Designing a minibinder for an archaeal DUF4258 protein

How does a small protein grip a surface where oily and charged groups lie side by side? This site on an archaeal DUF4258 domain-containing protein mixes aromatic and aliphatic side chains with lysines and arginines, and covering the former risks cutting the latter off from water.

Target sequence: MTFLIKDKKEINRIINEKIKGKKLIFTKYYQFGIMKRGIEHEKVLEIFPKFDKVFEIEKDRLKQGDFGYELFYSLSKNVTFSIATCPKNRKVLIIHAILYKRNLDKRLKRKR

Starting binder, 73 residues: MSLLEIFKELPQKYSDEELDDFDDSLFRLWWRDPEPSKEAVVQIFRKHGFDEFADKLASLKPDDFNSDLEEEQ

In silico complex, binder last:
Amino acid sequence: MTFLIKDKKEINRIINEKIKGKKLIFTKYYQFGIMKRGIEHEKVLEIFPKFDKVFEIEKDRLKQGDFGYELFYSLSKNVTFSIATCPKNRKVLIIHAILYKRNLDKRLKRKR
Amino acid sequence: MSLLEIFKELPQKYSDEELDDFDDSLFRLWWRDPEPSKEAVVQIFRKHGFDEFADKLASLKPDDFNSDLEEEQ
Repeated sequence: MTFLIKDKKEINRIINEKIKGKKLIFTKYYQFGIMKRGIEHEKVLEIFPKFDKVFEIEKDRLKQGDFGYELFYSLSKNVTFSIATCPKNRKVLIIHAILYKRNLDKRLKRKR
Repeated sequence: MSLLEIFKELPQKYSDEELDDFDDSLFRLWWRDPEPSKEAVVQIFRKHGFDEFADKLASLKPDDFNSDLEEEQ
């Protein structure tokens, strides 16, 4: 079940409790995804800590009781960046990063 | 050869449309199990008809499969 979180206080709580300060593990699937999408890893590293730009989180229940949190960053009026995360106790697994631009493609994909 | 090199070859042989369902299957695997086994990934390749790539993947040594990047915040 996917739960959509738009309340800024709740967004900040999730980031502070689950994501901030933990080691980041960029999975093989993430690496495939940015290669396919032409996204530089360094750009993702630049964007990731800009938590004040996160306007929405999609929360999913994962196998074995974990939760996934996809962070949606507003980079500009027409540019949204998403980073899909799976926080663990001491680390956060990064599953994908996707750039959405209204000017180039008006059919935005939610989960890709 | 590594998993990432296999992933580089697929887009050179198949179009984005031909890979769309495969990519969705990979996402669902990693999203539901962020540390999947090699065998689970191999089964996705076979399900989508990529048996030559699945064979290459199945023959990978653990170090060639386990190539996650670590970064500090």

None of these binders was made or assayed; all structures and binding effects are predictions. Each mutant is built on and compared with the template, the best design so far. Mutations always refer to the binder and come in pairs, so an outcome belongs to both.

What does D68N+L69S do in the binder's tail? D68 touches target I25 and T27 and forms a salt bridge with K28, while L69 lies against target F26, Q31 and H41.

Result: The pair is predicted to impair binding, and the template stays. Backbone hydrogen bonds survive, but the salt bridge and leucine's packing disappear. Serine is probably too small and polar to cover that patch.

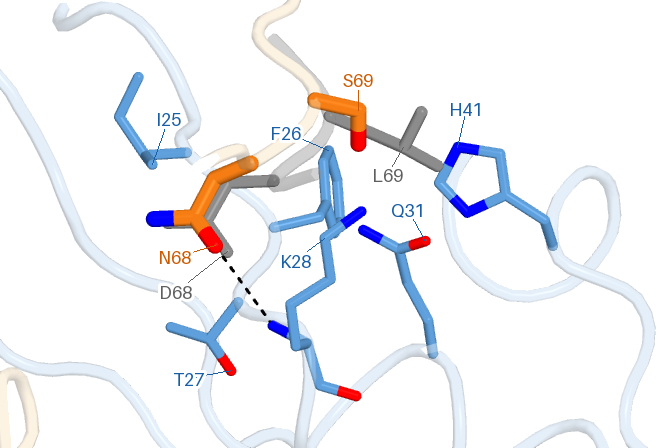
D68N+L69S beside target F26, K28, Q31 and H41, with old side chains gray, new ones orange and target residues blue. The close-ups each come from a single predicted structure, whose polar contacts are dashed; the text counts only contacts that most of the models share.

How about S67K+E71L, also in the tail? S67 makes a backbone hydrogen bond to target Q31. E71 pairs with the target's L24 backbone, touches F26 and L45, and hydrogen-bonds to H41.

Result: This mutant outperforms in silico and becomes the template. K67 only grazes target K28, whereas L71 settles against target F26, Y30, Q31 and H41. That largely aromatic patch plausibly suits leucine better than a carboxylate.

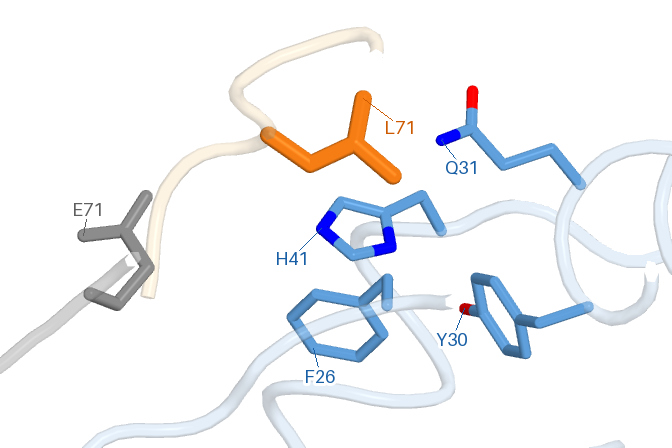
E71L among target F26, Y30, Q31 and H41, with the old binder overlaid.

What follows from L3Q+L26M? L3 in helix 1 rests on target K28, and L26 in helix 2 meets target Y29 and F32.

Result: The change is predicted to be very damaging. Q3 moves to target F32, while M26 keeps only Y29. Flexible methionine may fit the two rings less snugly than leucine.

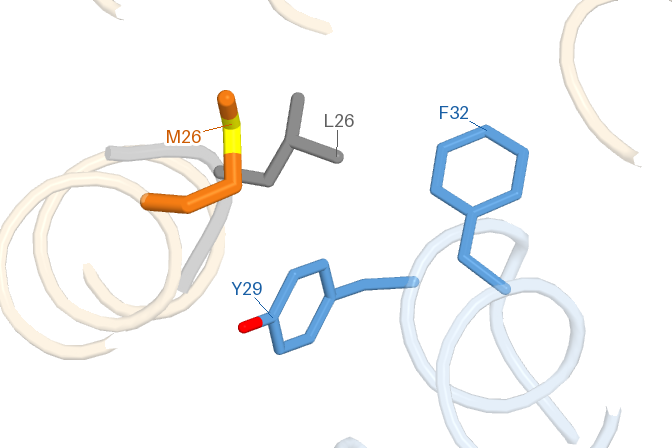
L26M beside target Y29 and F32.

How does L26F+D68G fare? It puts a ring where L26 meets target Y29 and F32, and removes the tail carboxylate paired with target K28.

Result: It underperforms badly in silico, and no reliable binding arrangement emerges. Phenylalanine may crowd the target's rings, and glycine may loosen the tail.

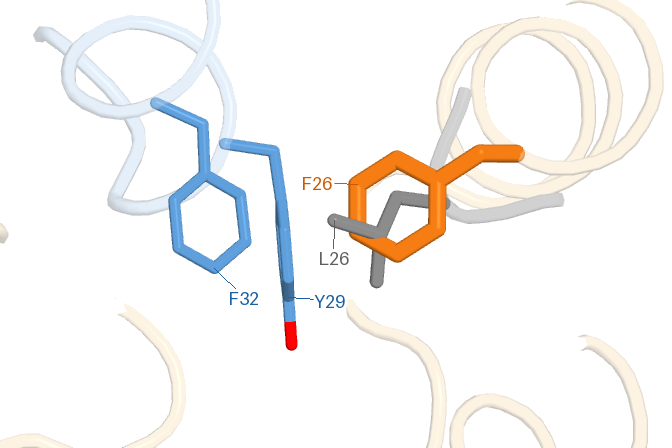
L26F near target Y29 and F32.

What happens with W30Y+L71E? W30 in helix 2 covers target T27 and Y29. L71, against target F26, Y30, Q31 and H41, reverts to glutamate.

Result: Predicted binding is greatly impaired. The new tyrosine keeps tryptophan's partners, while E71 regains target L24 and L45 but leaves Y30, Q31 and H41. This fits a preference for leucine, although the smaller ring may contribute.

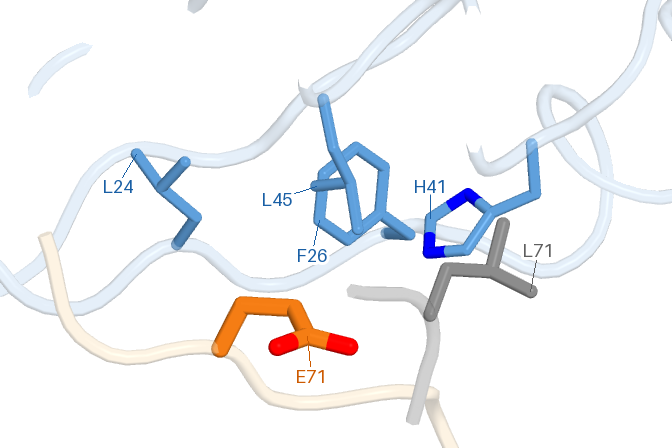
L71E with target L24, F26, H41 and L45, the old binder overlaid.

What about two glutamines in helix 2, L19Q+W30Q? L19 leans on target K36, and W30 on target T27 and Y29.

Result: The pair is predicted to be highly damaging, leaving the binder's placement uncertain. Polar amides probably substitute poorly for this helix's hydrophobic surface.

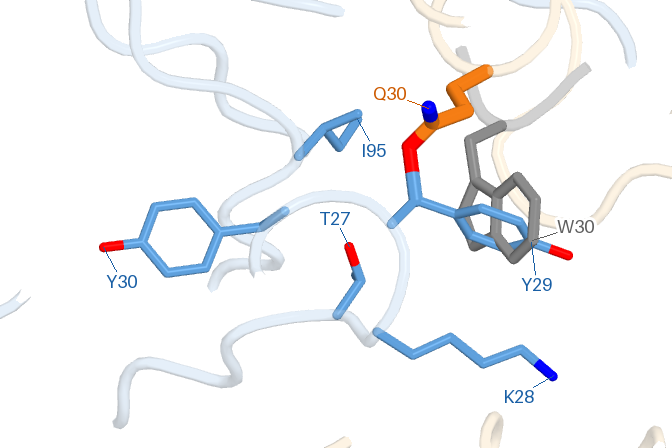
W30Q near target T27, Y29 and I95.

Where does D23I+F27S lead? In helix 2, D23 hydrogen-bonds to target Y29, touches F32 and forms salt bridges with K36 and R37. F27 contacts target Y29, I95 and H96.

Result: The mutant severely underperforms in silico, with no dependable complex. Removing both a matched charge and a large ring is the likely cost.

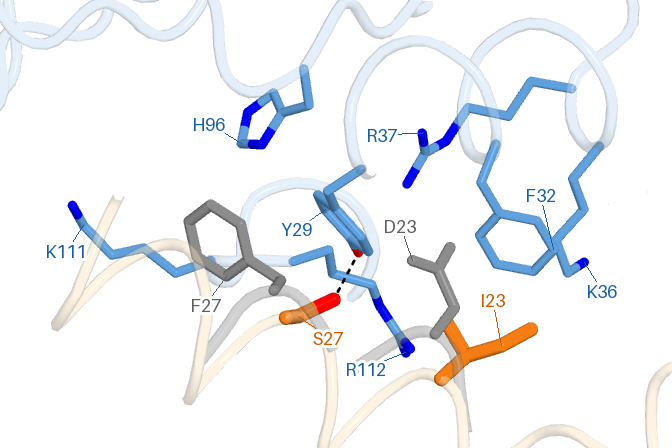
D23I+F27S among target Y29, K36, R37 and H96.

What do the loop mutations E35D+E72M bring? E35 brushes target K91, and E72 makes a backbone hydrogen bond to target H41.

Result: They are predicted to impair binding sharply. The binder shifts, D35 has no lasting partner, and M72 reaches target Y29 and F32. Methionine may draw the tail toward rings that the helices otherwise cover.

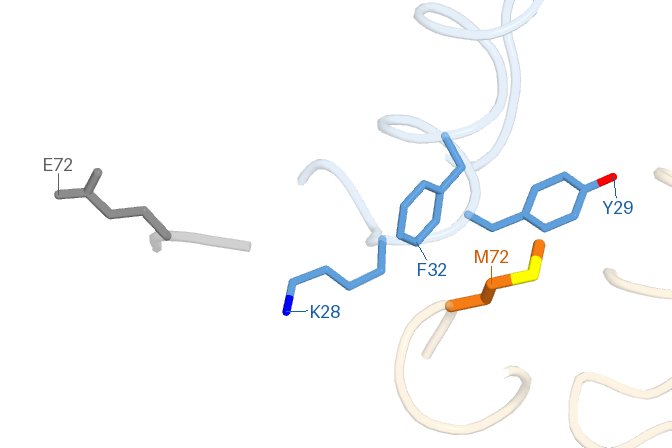
E72M by target K28, Y29 and F32, with the old binder overlaid.

How does helix 2 respond to D24E+L26W? D24 touches target R112 and hydrogen-bonds to its backbone, while L26 sits against target Y29 and F32.

Result: Heavy damage to binding is predicted, and the binder cannot be placed with confidence. Tryptophan may be too bulky here, though the longer acid could also matter.

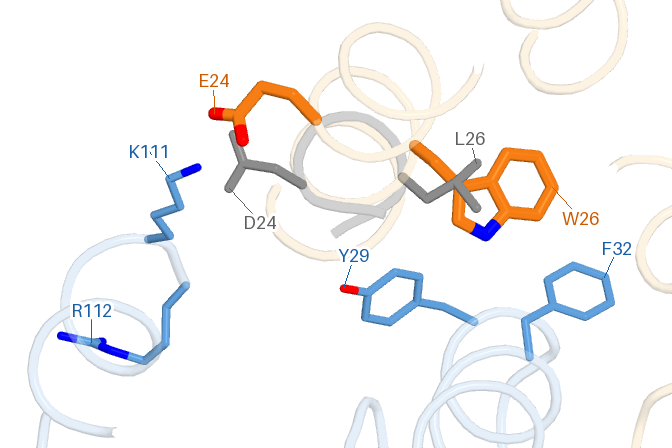
D24E+L26W with target Y29, F32, K111 and R112.

What is the effect of F7N+D16L? F7 in helix 1 lies on target K28 and F32, and D16 in helix 2 just reaches target K36.

Result: In silico, the mutant underperforms by a wide margin and finds no convincing position. Asparagine probably cannot replace the ring's cover, and leucine removes a charge near lysine.

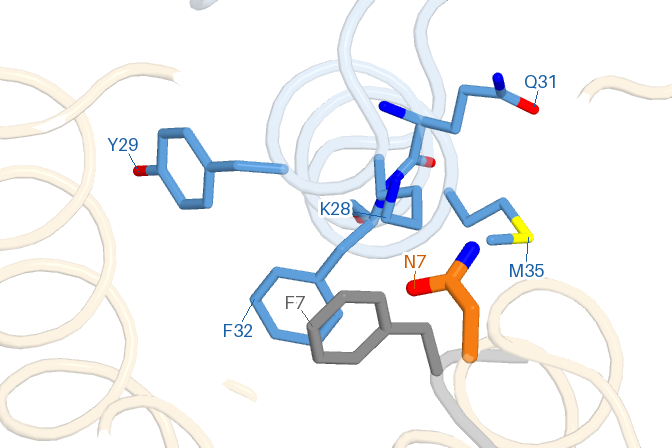
F7N near target K28, F32 and M35, overlaid on the template's pose.

And F22A+E72Q? F22 in helix 2 touches target F32, while E72 has its backbone hydrogen bond to target H41.

Result: This pair is predicted to impair binding greatly. A22 makes no stable contact, Q72 only skims target K23 and L24, and binder P11 also leaves target F32. Thinner packing around that ring is a plausible cause.

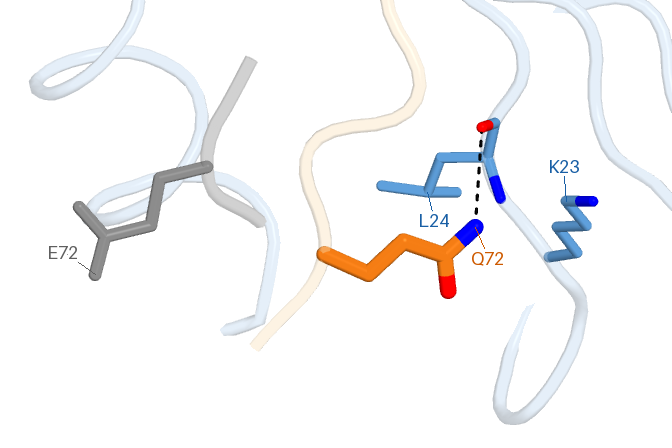
E72Q beside target K23 and L24, with the old binder overlaid.

What comes of L26I+F65Q? The leucine against target Y29 and F32 becomes its isomer, and F65 in helix 5, which grazes target K28, turns polar.

Result: The mutations are predicted to be very damaging, with no trustworthy pose. Isoleucine branches closer to the backbone and favors helices less, so leucine's exact shape may matter.

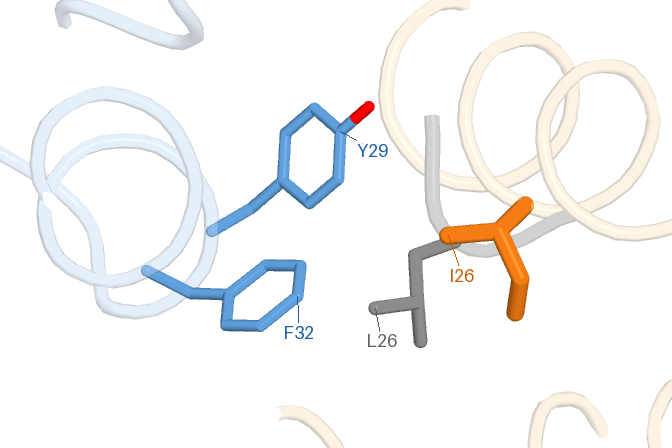
L26I next to target Y29 and F32.

How does R32V+E72I compare? Binder R32, ending helix 2, lightly touches target K63, and E72 bonds through the backbone to target H41.

Result: It strongly underperforms in silico, leaving no reliable contacts to explain why. Both mutations replace charges with oily groups that may have nowhere to bury themselves.

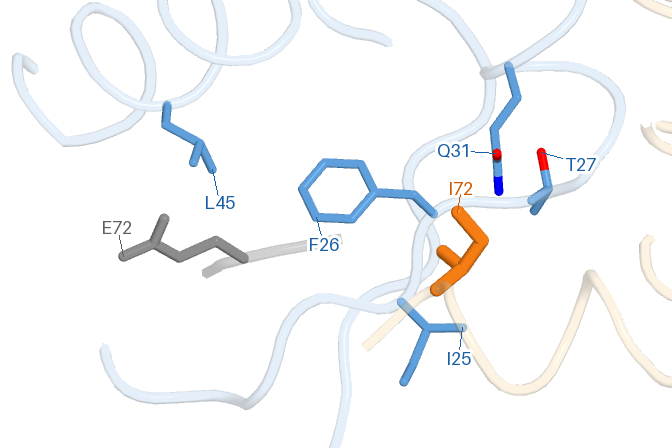
E72I near target I25, F26 and T27, overlaid on the template's pose.

What if leucine fills two positions, as in F22L+D68L? F22 contacts target F32, and D68 pairs with target K28.

Result: Binding is predicted to be much impaired. L22 still reaches target F32, but L68 merely brushes target I25, F26 and Q31, and binder L4 and F7 leave target K28. The mutant seems to disturb helix 1 while gaining little in the tail.

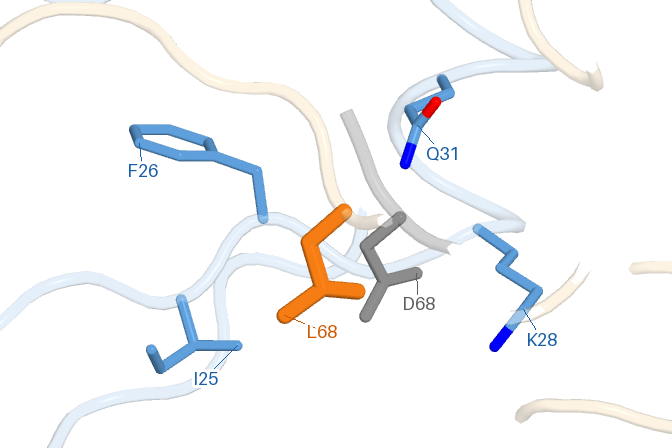
D68L among target I25, F26, K28 and Q31.

What does D16G+W30Y do to helix 2? D16 has marginal contact with target K36, while W30 covers target T27 and Y29.

Result: The mutant underperforms heavily in silico. G16 has no steady partner, the tyrosine keeps only target Y29, and binder L10 and P11 lose target F32. Both tyrosine mutants hint that tryptophan's size matters, though glycine may also weaken the helix.

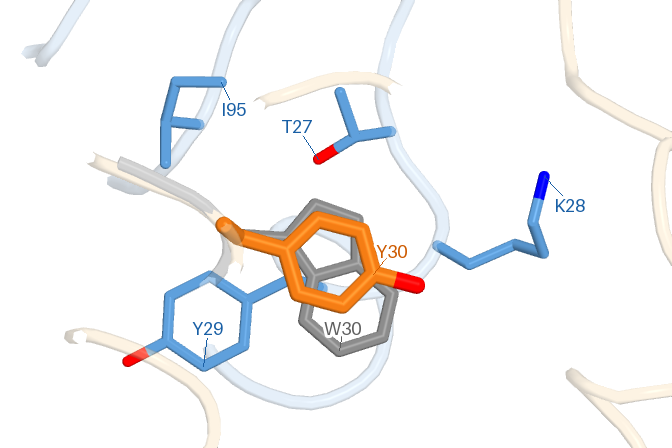
W30Y beside target T27, K28, Y29 and I95.

How do D23Y+R32Q change things? Binder D23 engages target Y29, F32, K36 and R37, whereas binder R32 scarcely reaches target K63.

Result: Together they are predicted to be severely damaging. Q32 gains target L62, and Y23 touches target F32 and K36, but aspartate's hydrogen bond and salt bridges vanish. As with D23I, losing that polar network is a likely penalty.

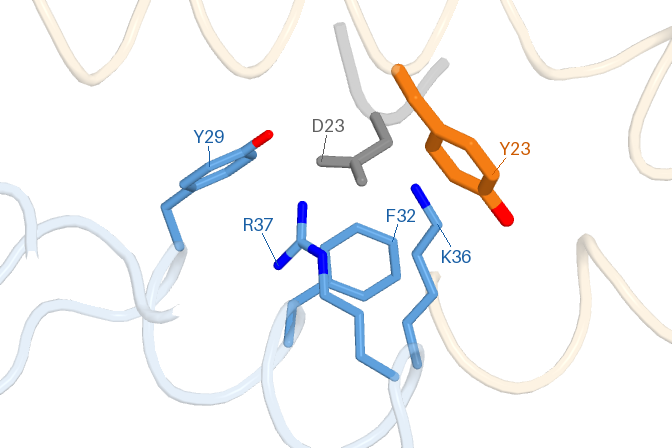
D23Y against target Y29, F32, K36 and R37.

What about enlarging two side chains with L10F+F22W? L10 in helix 1 and F22 in helix 2 both contact target F32.

Result: A large impairment of binding is predicted, and the complex is left ill defined. The extra bulk may overfill the space between the helices and that ring.

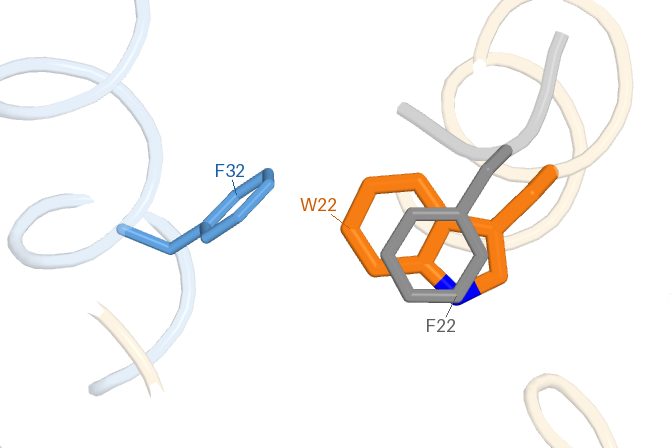
F22W beside target F32.

What does L4Q+D16E yield? L4 in helix 1 lies along target K28 and Q31, and D16 sits at the edge of target K36.

Result: It greatly underperforms in silico. Q4 hydrogen-bonds to target Q31, and E16 forms salt bridges with target K36 and R107. However, binder D20 loses its bridge to K36 and binder L10 leaves target F32, so the new polar contacts may displace more useful ones.

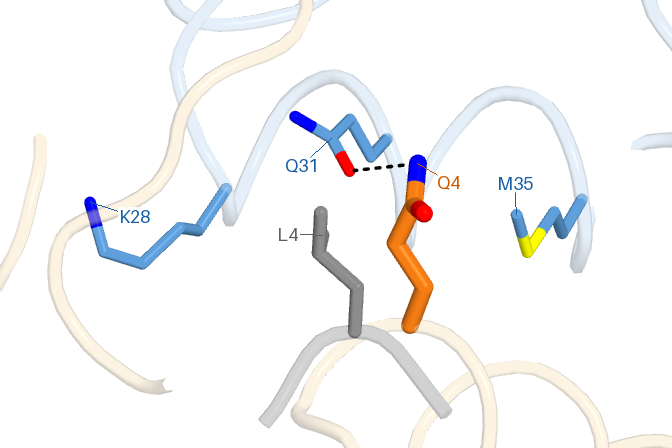
L4Q near target K28, Q31 and M35.

How does R32Q+E72N turn out? Neutral amides replace the arginine grazing target K63 and the tail glutamate with its backbone bond to target H41.

Result: The pair is predicted to be advantageous and is kept. Q32 rests on target L62 and hydrogen-bonds to the K63 backbone. N72 lies against target I25 and F26 and bonds to the F26 backbone. Binder D33 gains a salt bridge with target K63, while binder D68 loses its own with target K28. Removing a positive charge near lysine may help, and the short asparagine appears to suit the target's strand, but neither mutation is tested alone.

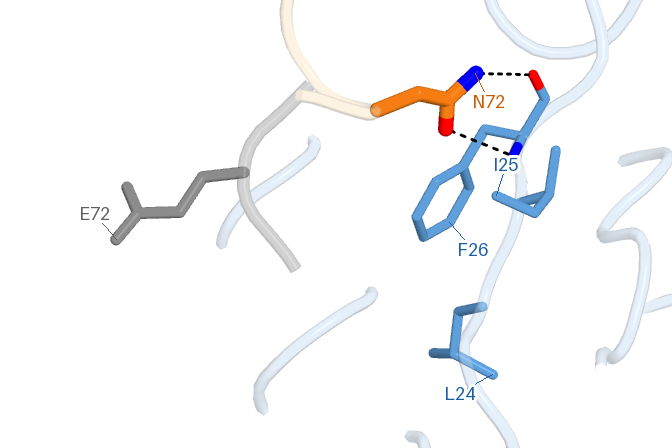
E72N along target L24, I25 and F26, with the old binder overlaid.

This last template, carrying R32Q+S67K+E71L+E72N, is the best design overall. It far outperforms the start in silico, and its interface is predicted with confidence.

Final sequence: MSLLEIFKELPQKYSDEELDDFDDSLFRLWWQDPEPSKEAVVQIFRKHGFDEFADKLASLKPDDFNKDLELNQ

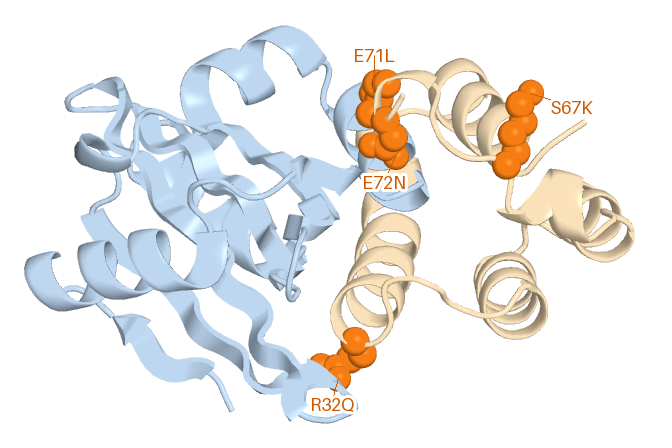
The final complex, with the target pale blue, the binder pale orange and the side chains of R32Q+S67K+E71L+E72N as orange spheres.

What, then, does this target want? The predictions favor a closely fitted hydrophobic face around its Y29 and F32, supplied by binder F7, L10, F22, L26, F27 and W30. Binder W31, never mutated here, extends the interface to target D60, L62 and I95. At the rim, the models favor acids facing target K36 and R37, notably aspartate at binder position 23. They also favor glutamine at 32 together with asparagine at 72, both bonding to target backbone, and leucine at 71 against target F26 and H41, which arrives together with lysine at 67.

Because mutations come in pairs, the warnings are inferences. The predictions argue against reshaping binder L26, resizing F22 or W30, making the hydrophobic face polar, removing the charge of D23, or placing oily side chains at 68 and 72.